Scientist: The target is a VOC domain-containing protein.

Target sequence: MPIQTATLRIARPSDNIDALIPFYVDGLGFELLFRFNQHENFDGIMLGHKGAGYHLEFTAKNGHAVGHAPTEDNLLVFYLPEGNDFNEAVARMEKAGFSAVTSFNPYWDRCGKTFEDPDGYRVVLVSTESPF

Starting minibinder: SYYYPPPWVKEYANPDNLEYLGKVEYQGEKQEVYYNKKKGAVLIVNEDGDVLVAFKLGSFDKLEKYFSKETWEELKKLIDKVRKKLEKER

Folding the sequences together gives this model.
Amino acid sequence: MPIQTATLRIARPSDNIDALIPFYVDGLGFELLFRFNQHENFDGIMLGHKGAGYHLEFTAKNGHAVGHAPTEDNLLVFYLPEGNDFNEAVARMEKAGFSAVTSFNPYWDRCGKTFEDPDGYRVVLVSTESPF
Amino acid sequence: SYYYPPPWVKEYANPDNLEYLGKVEYQGEKQEVYYNKKKGAVLIVNEDGDVLVAFKLGSFDKLEKYFSKETWEELKKLIDKVRKKLEKER
Repeated sequence: MPIQTATLRIARPSDNIDALIPFYVDGLGFELLFRFNQHENFDGIMLGHKGAGYHLEFTAKNGHAVGHAPTEDNLLVFYLPEGNDFNEAVARMEKAGFSAVTSFNPYWDRCGKTFEDPDGYRVVLVSTESPF
Repeated sequence: SYYYPPPWVKEYANPDNLEYLGKVEYQGEKQEVYYNKKKGAVLIVNEDGDVLVAFKLGSFDKLEKYFSKETWEELKKLIDKVRKKLEKER
């Protein structure tokens, strides 16, 4: 089966998965689709939008620390070109208590707003269409 | 539904092993709660049959921070009944 039609899961570890919920759920508007505890020494949450071709997974392994993002340029990028969607998404982030940060790559400041999650990973909201 | 939890969750949600415990408020709706005696696990399930939460019964006391106060207190009542029932069976 060609990868081009596959559902994408973006998964990473976190030292504190609960701290991610205000950022991704309250701020970005993800749904908490599934939560599990103590499956083979992992706790986890799955965030997404029902019917989307992608979802996020954050996990914590008992007794294992992973630390913060290794750079300021570990990104998820969301293109929001339609109507007022970009402005509404930025306003939602701000209402949830998150302020934009200066992007490592200044390109992202020209076309959007960058936000940093509690683990140091970043999300860019972009007001234009995806180039592809 | 399009919601598709990990394959291992299907083992926990096998209807042959589930006992209905009651309902709790979770994510703004009354959701059904089940106990799987074979797996020793508690499930919170929406009306469409999607598993929203799964945890081992023995883990429950560590999970307070993961729930609202309302959901936690409602779950605690259901969990206490299961624990009392299991103690009588031993």

All structures and binding effects here are computed predictions, not measurements.

What does S59A+Y66Q do in the first trial?

Colleague: It is predicted to strengthen binding greatly, and becomes the working design. In the binder's second helix, Y66 lies against target D18 and R35, whereas Q66 leaves D18 and hydrogen-bonds to R35. An amide is a good partner for arginine, which may explain the gain. However, A59, which keeps serine's contact with target Q38, could also contribute.

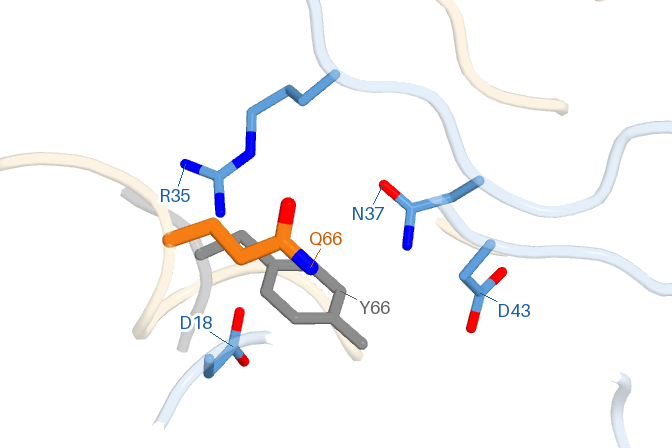
Y66Q near target D18, R35, N37 and D43, with the old side chain gray, the new one orange and target residues blue. Only one of the repeated predictions is pictured each time, with dashes for its possible hydrogen bonds; the text follows the consensus of the predictions, so the two can differ.

Scientist: What about P6L+W8I+Y12L+A59Y on top of that?

Colleague: That ranks far worse. Binder position 6 loses target F34 and M46, position 8 loses F34 and F36, and position 12 loses its hydrogen bond to H39. Binder Y59 adds contact with target N37, but apparently cannot make up for removing the rings that cover this largely aromatic patch.

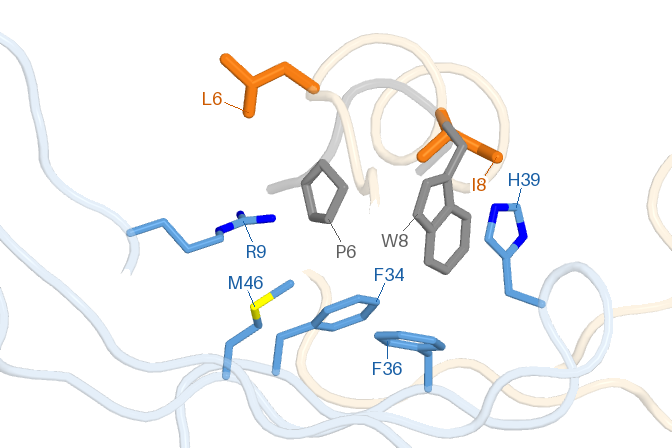
W8I and P6L with target R9, F34, F36, H39 and M46.

Scientist: How does V53L+Q66V fare?

Colleague: It is expected to be a much weaker binder. Both positions still touch target R35, but valine cannot make glutamine's side-chain hydrogen bond. That loss is a plausible cause, though the leucine in the binder's fourth strand may carry its own cost.

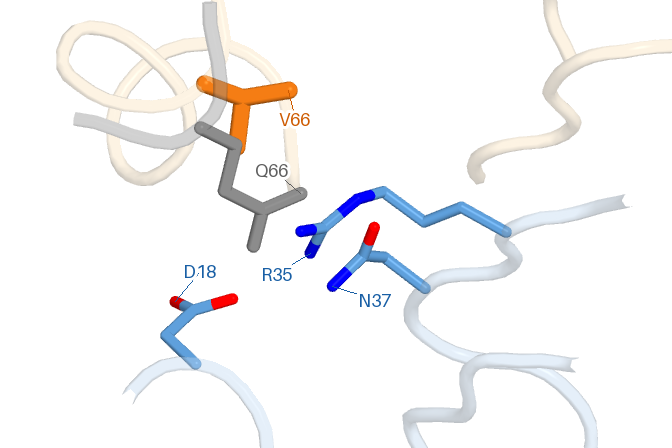
Q66V beside target D18, R35 and N37.

Scientist: And L52G+A59V?

Colleague: The ranking is about the same, so the working design stays. Binder position 52 pairs with target R35 through the backbone, which glycine can also do, suggesting that the leucine side chain matters little. Binder V59 stays against target Q38, and Q66 gains a hydrogen bond to target N37.

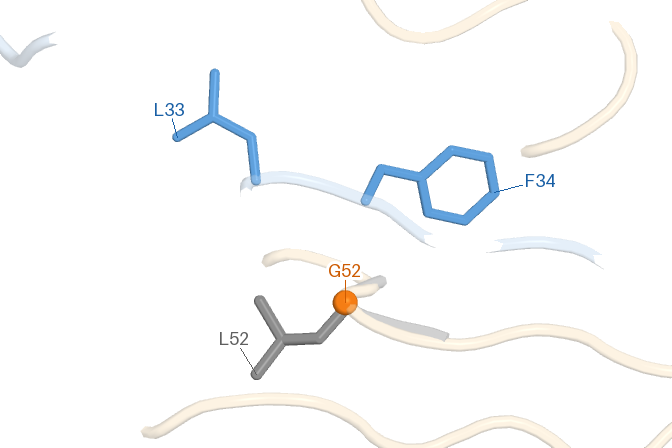
L52G near target L33 and F34.

Scientist: What happens with Y3M+W8N+L52V+F55Y?

Colleague: Predicted binding weakens sharply. The binder cannot be placed reliably, so its new contacts are unknown. In the working design, Y3 covers target L33 and F34, W8 covers F34, F36 and H39, and strand residues L52 and F55 meet R35 and N37. Trading tryptophan for a small polar side chain is one suspect, but it isn't tested alone.

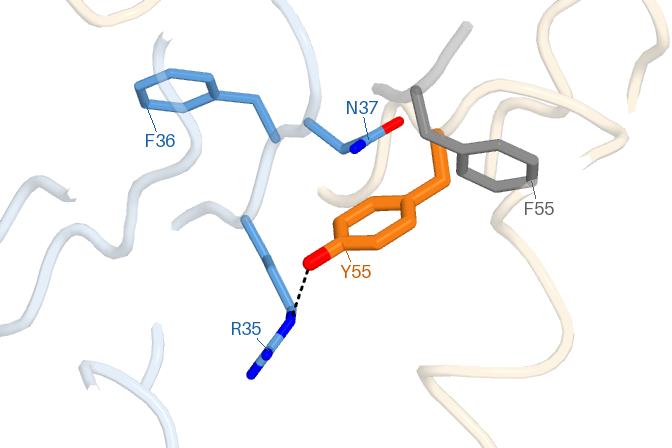
F55Y with target R35, F36 and N37.

Scientist: What does W8H+Q66D give?

Colleague: A design that ranks far worse, again without a trustworthy model of the complex. Histidine offers the target's aromatic patch less surface than tryptophan. Aspartate might seem a match for target R35, but it is shorter than glutamine and could be repelled by target D18 nearby. Both explanations are inferences.

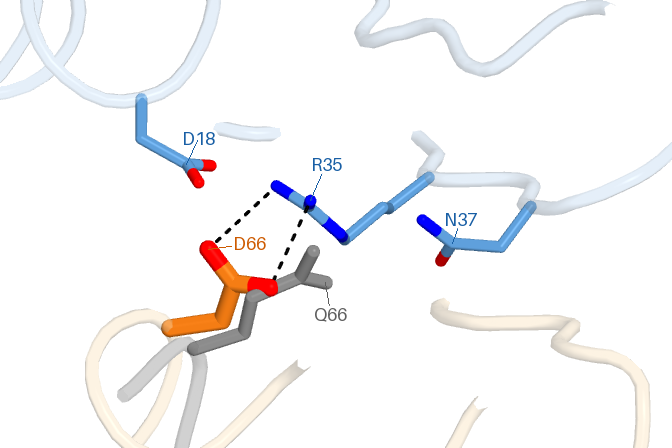
Q66D near target D18, R35 and N37.

Scientist: How about W8Y+Y12Q?

Colleague: This is expected to be a far weaker binder. Both first-helix positions lose their hold on the target, the binder shifts, and its P6 comes away from target F34. Tyrosine is still aromatic and glutamine can still hydrogen-bond, so the particular size and shape of the original pair seem to matter.

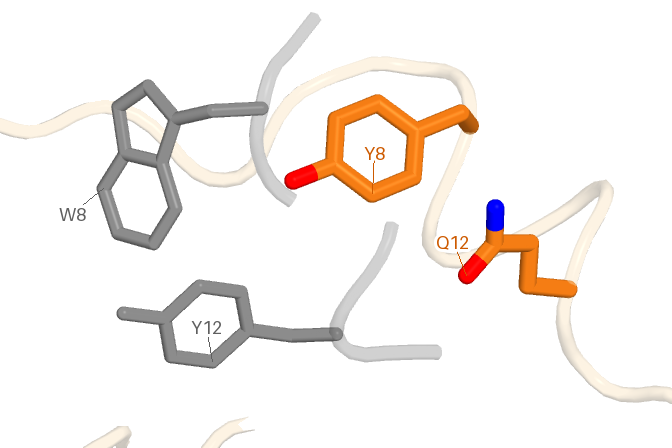
W8Y and Y12Q, with the old binder overlaid on the new pose and no target residue near enough to draw.

Scientist: What is the prediction for P5L+V51P+A54I+V82L?

Colleague: It ranks better and becomes the working design. Binder L5 reaches target F34, which P5 does not consistently touch. I54 keeps the backbone bonds to target R35 and N37 while offering F34 a larger hydrophobic side chain. Binder P51 only grazes the target, and L82 makes no lasting contact.

The binder's N-terminal loop also changes partners: Y2 leaves target K50 and G51, Y3 trades L33 for a hydrogen bond to the H49 backbone, and Y4 settles against L33 and F34. Better burial of target F34 is plausible, though no substitution can take sole credit.

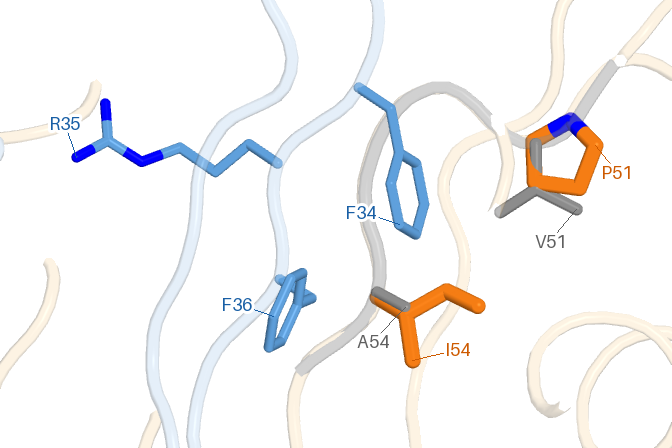
A54I and V51P with target F34, R35 and F36.

Scientist: From there, what does Y3A+Y4N+P6I+P51L do?

Colleague: It is predicted to weaken binding severely. Binder position 3 loses target T7, H49, A52 and H55, and position 4 loses R9, L33, F34 and H55. Binder I6 merely brushes the surface, and L5 leaves target F34. Although L51 now reaches F34, that seems a poor exchange for the loop's broad tyrosine rings and rigid proline.

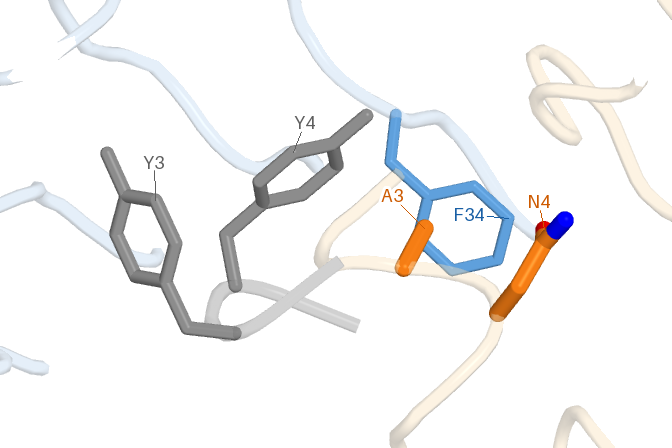
Y3A and Y4N near target F34, with the old binder overlaid on the new pose.

Scientist: And Q27F+V53M+I54D+G58S?

Colleague: That trial ranks far worse. Binder D54 keeps the strand pairing but puts a charge against target F34, which is probably costly. F27 touches target L32 without glutamine's hydrogen bond to its backbone. Binder M53 rests on target R35, S58 gives up a faint contact with Q38, and W8 loses F34, so several causes are possible.

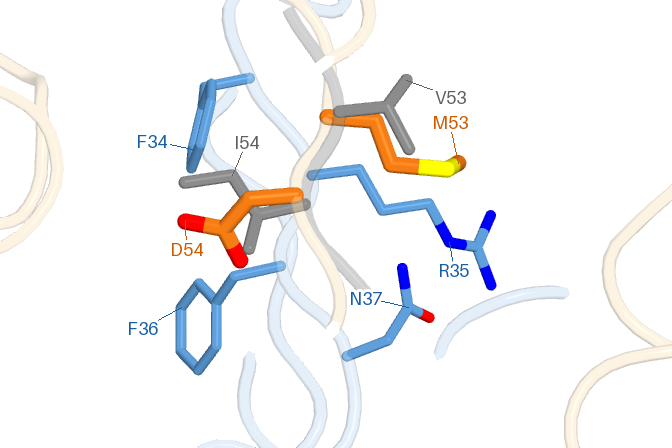
I54D and V53M with target F34, R35, F36 and N37.

Scientist: What comes of I54L+F55W?

Colleague: Predicted binding is essentially unchanged, and neither substitution is kept. Leucine preserves the contact with target F34 and the backbone pairing, so a similar hydrophobic residue seems acceptable at binder position 54. At 55, the larger ring only skims target N37, just as phenylalanine does.

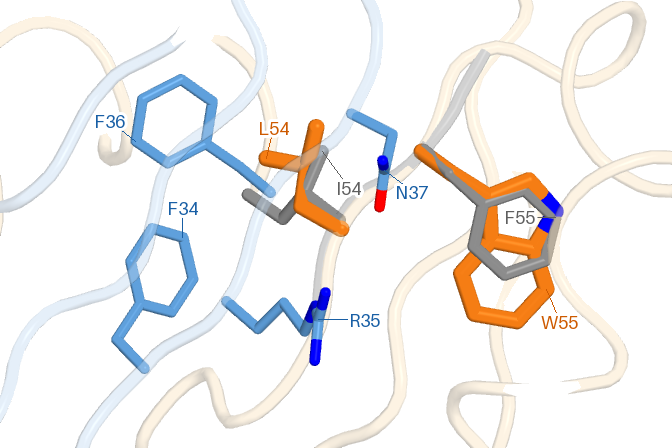
I54L and F55W beside target F34, R35, F36 and N37.

Scientist: How does W8F+P51V+V53E+I54M compare?

Colleague: It ranks worse. There are new contacts: binder E53 forms a salt bridge with target R35, M54 reaches F36, and V51 meets F34. But the smaller F8 loses target F34, and binder Y3 loses its hydrogen bond to H49. Salt bridges often gain little over interactions with water, so the losses may outweigh this one.

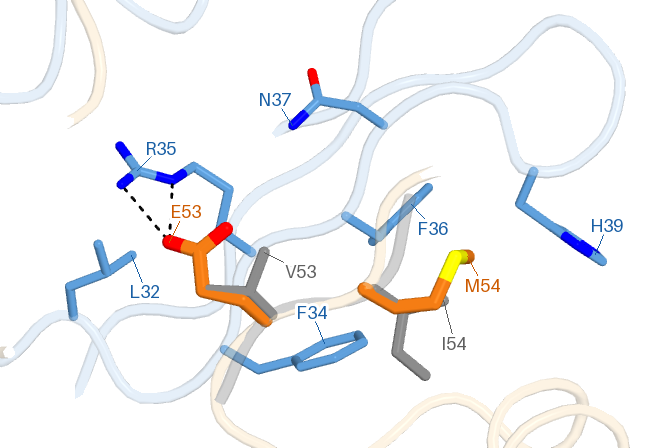
I54M and V53E among target L32, F34, R35, F36, N37 and H39.

Scientist: What about P6D+W8F+A59D+Q66V?

Colleague: A much weaker binder is expected. Binder D6 swaps hydrophobic contact with target F34 and M46 for a salt bridge to R9, while its neighbours Y4 and L5 lose contacts. V66 gives up the hydrogen bond to target R35. Here F8 retains tryptophan's partners and D59 still touches target Q38, so the contacts point more toward positions 6 and 66.

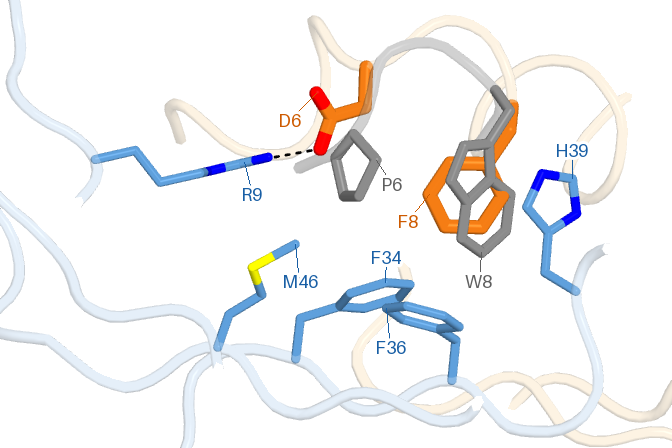
W8F and P6D with target R9, F34, F36, H39 and M46.

Scientist: What happens with Y4I+P51L?

Colleague: It is predicted to weaken binding. Binder I4 keeps its backbone hydrogen bond to target R9 but no longer covers L33, F34 and H55, and binder P6 also slips off F34. Position 51 stays marginal, which suggests that the missing tyrosine ring is the main cost.

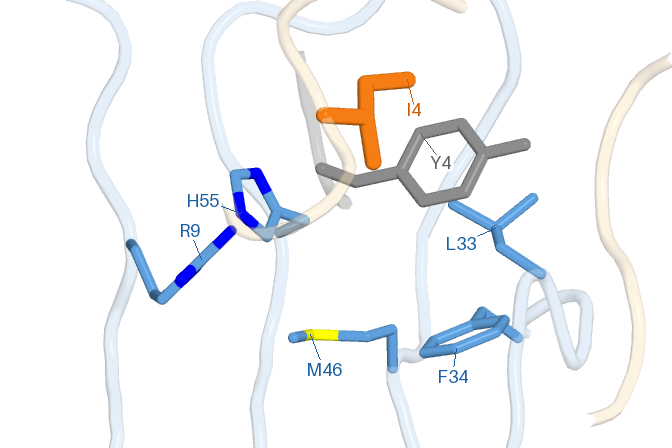
Y4I among target R9, L33, F34, M46 and H55.

Scientist: And with Y12L+L52V?

Colleague: The design ranks worse. Binder Y12 both rests against target H39 and hydrogen-bonds to it, and leucine does neither. V52 keeps its backbone bond to target R35, although binder P6 and W8 lose F34, and K56 loses its backbone bond to N37. Since position 52 tolerates glycine in an earlier trial, Y12L looks the likelier cause, but valine isn't cleared.

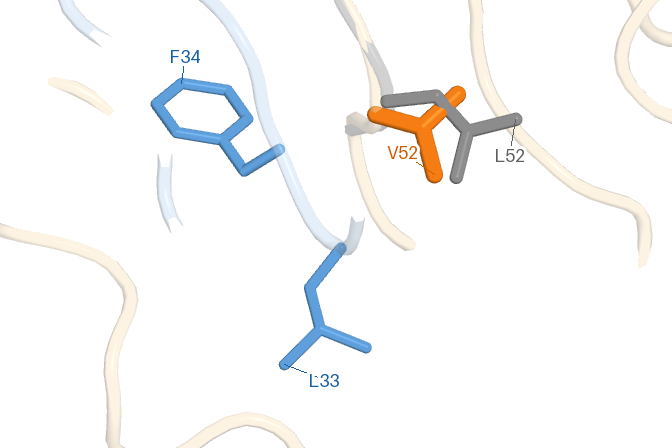
L52V near target L33 and F34.

Scientist: What does Y2S+A59V do?

Colleague: It is expected to be a stronger binder, and becomes the working design. Neither residue at binder position 2 holds the target consistently. V59 offers target Q38 more nonpolar surface, though alanine's backbone hydrogen bond to it is gone. The contacts don't clearly explain the gain, and the earlier pairing of A59V with L52G leaves the ranking level.

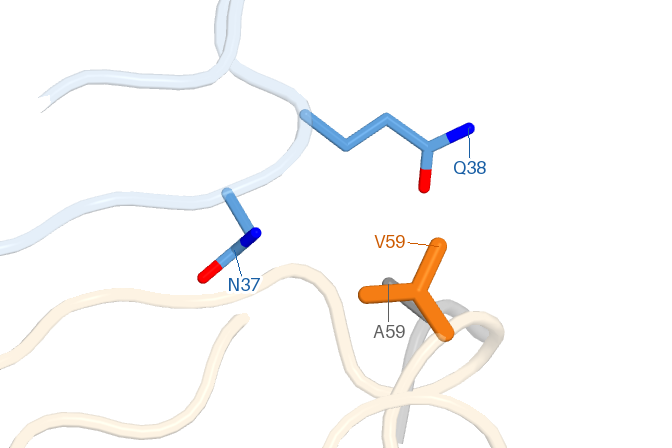
A59V beside target N37 and Q38.

Scientist: How does L52P+F55H+L63K+Q66I fare?

Colleague: It ranks far worse, and no dependable bound arrangement emerges. In the working design, L52 pairs with the backbone of target R35, F55 and L63 touch N37, and Q66 hydrogen-bonds to both. Proline lacks a backbone NH and may distort the strand, while isoleucine cannot replace glutamine's hydrogen bonds. The more polar H55 and K63 could also disturb packing.

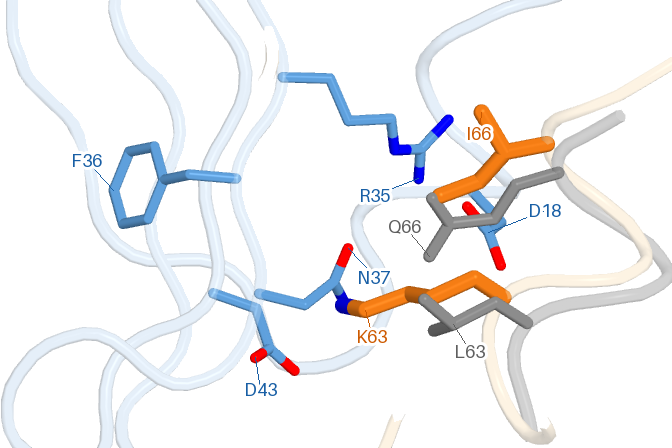
Q66I and L63K near target D18, R35, F36, N37 and D43, with the variant overlaid on the earlier design's pose.

Scientist: Which design comes out best overall?

Colleague: The one carrying Y2S+P5L+V51P+A54I+S59V+Y66Q+V82L. It ranks far better than the start, and its interface is predicted with confidence.

Final sequence: SSYYLPPWVKEYANPDNLEYLGKVEYQGEKQEVYYNKKKGAVLIVNEDGDPLVIFKLGVFDKLEKQFSKETWEELKKLIDKLRKKLEKER

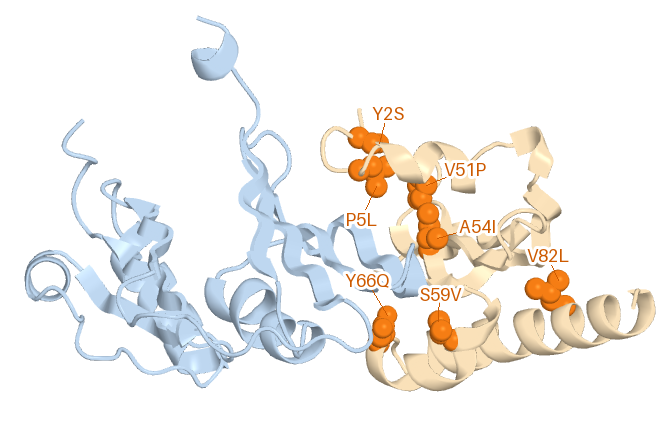
The whole final complex, with the target pale blue, the binder pale orange and side chains that differ from the start as orange spheres.

Scientist: So what does this target want from a binder?

Colleague: The predictions favor a strand that pairs with the backbone of target R35 and N37, here through binder positions 52, 54 and 56. Beside it, they favor hydrophobic cover for target F34, supplied by binder Y4, L5, P6, W8, V9 and isoleucine or leucine at 54.

Large aromatic side chains extend that surface: binder Y3 against target T7 and H55, W8 across F36 and H39, and Y12 hydrogen-bonding to H39. On the binder's second helix, the preferred arrangement has glutamine at 66 bonding to target R35 and N37, leucine at 63 against N37, and a compact nonpolar residue at 59 against Q38.

The predictions argue against shrinking those aromatic residues, replacing P6 or Q66, putting charge against target F34, or placing proline in the pairing strand. They also give no support to trading existing contacts for salt bridges. Because every trial combines substitutions, these preferences are firmer as a pattern than for any single position.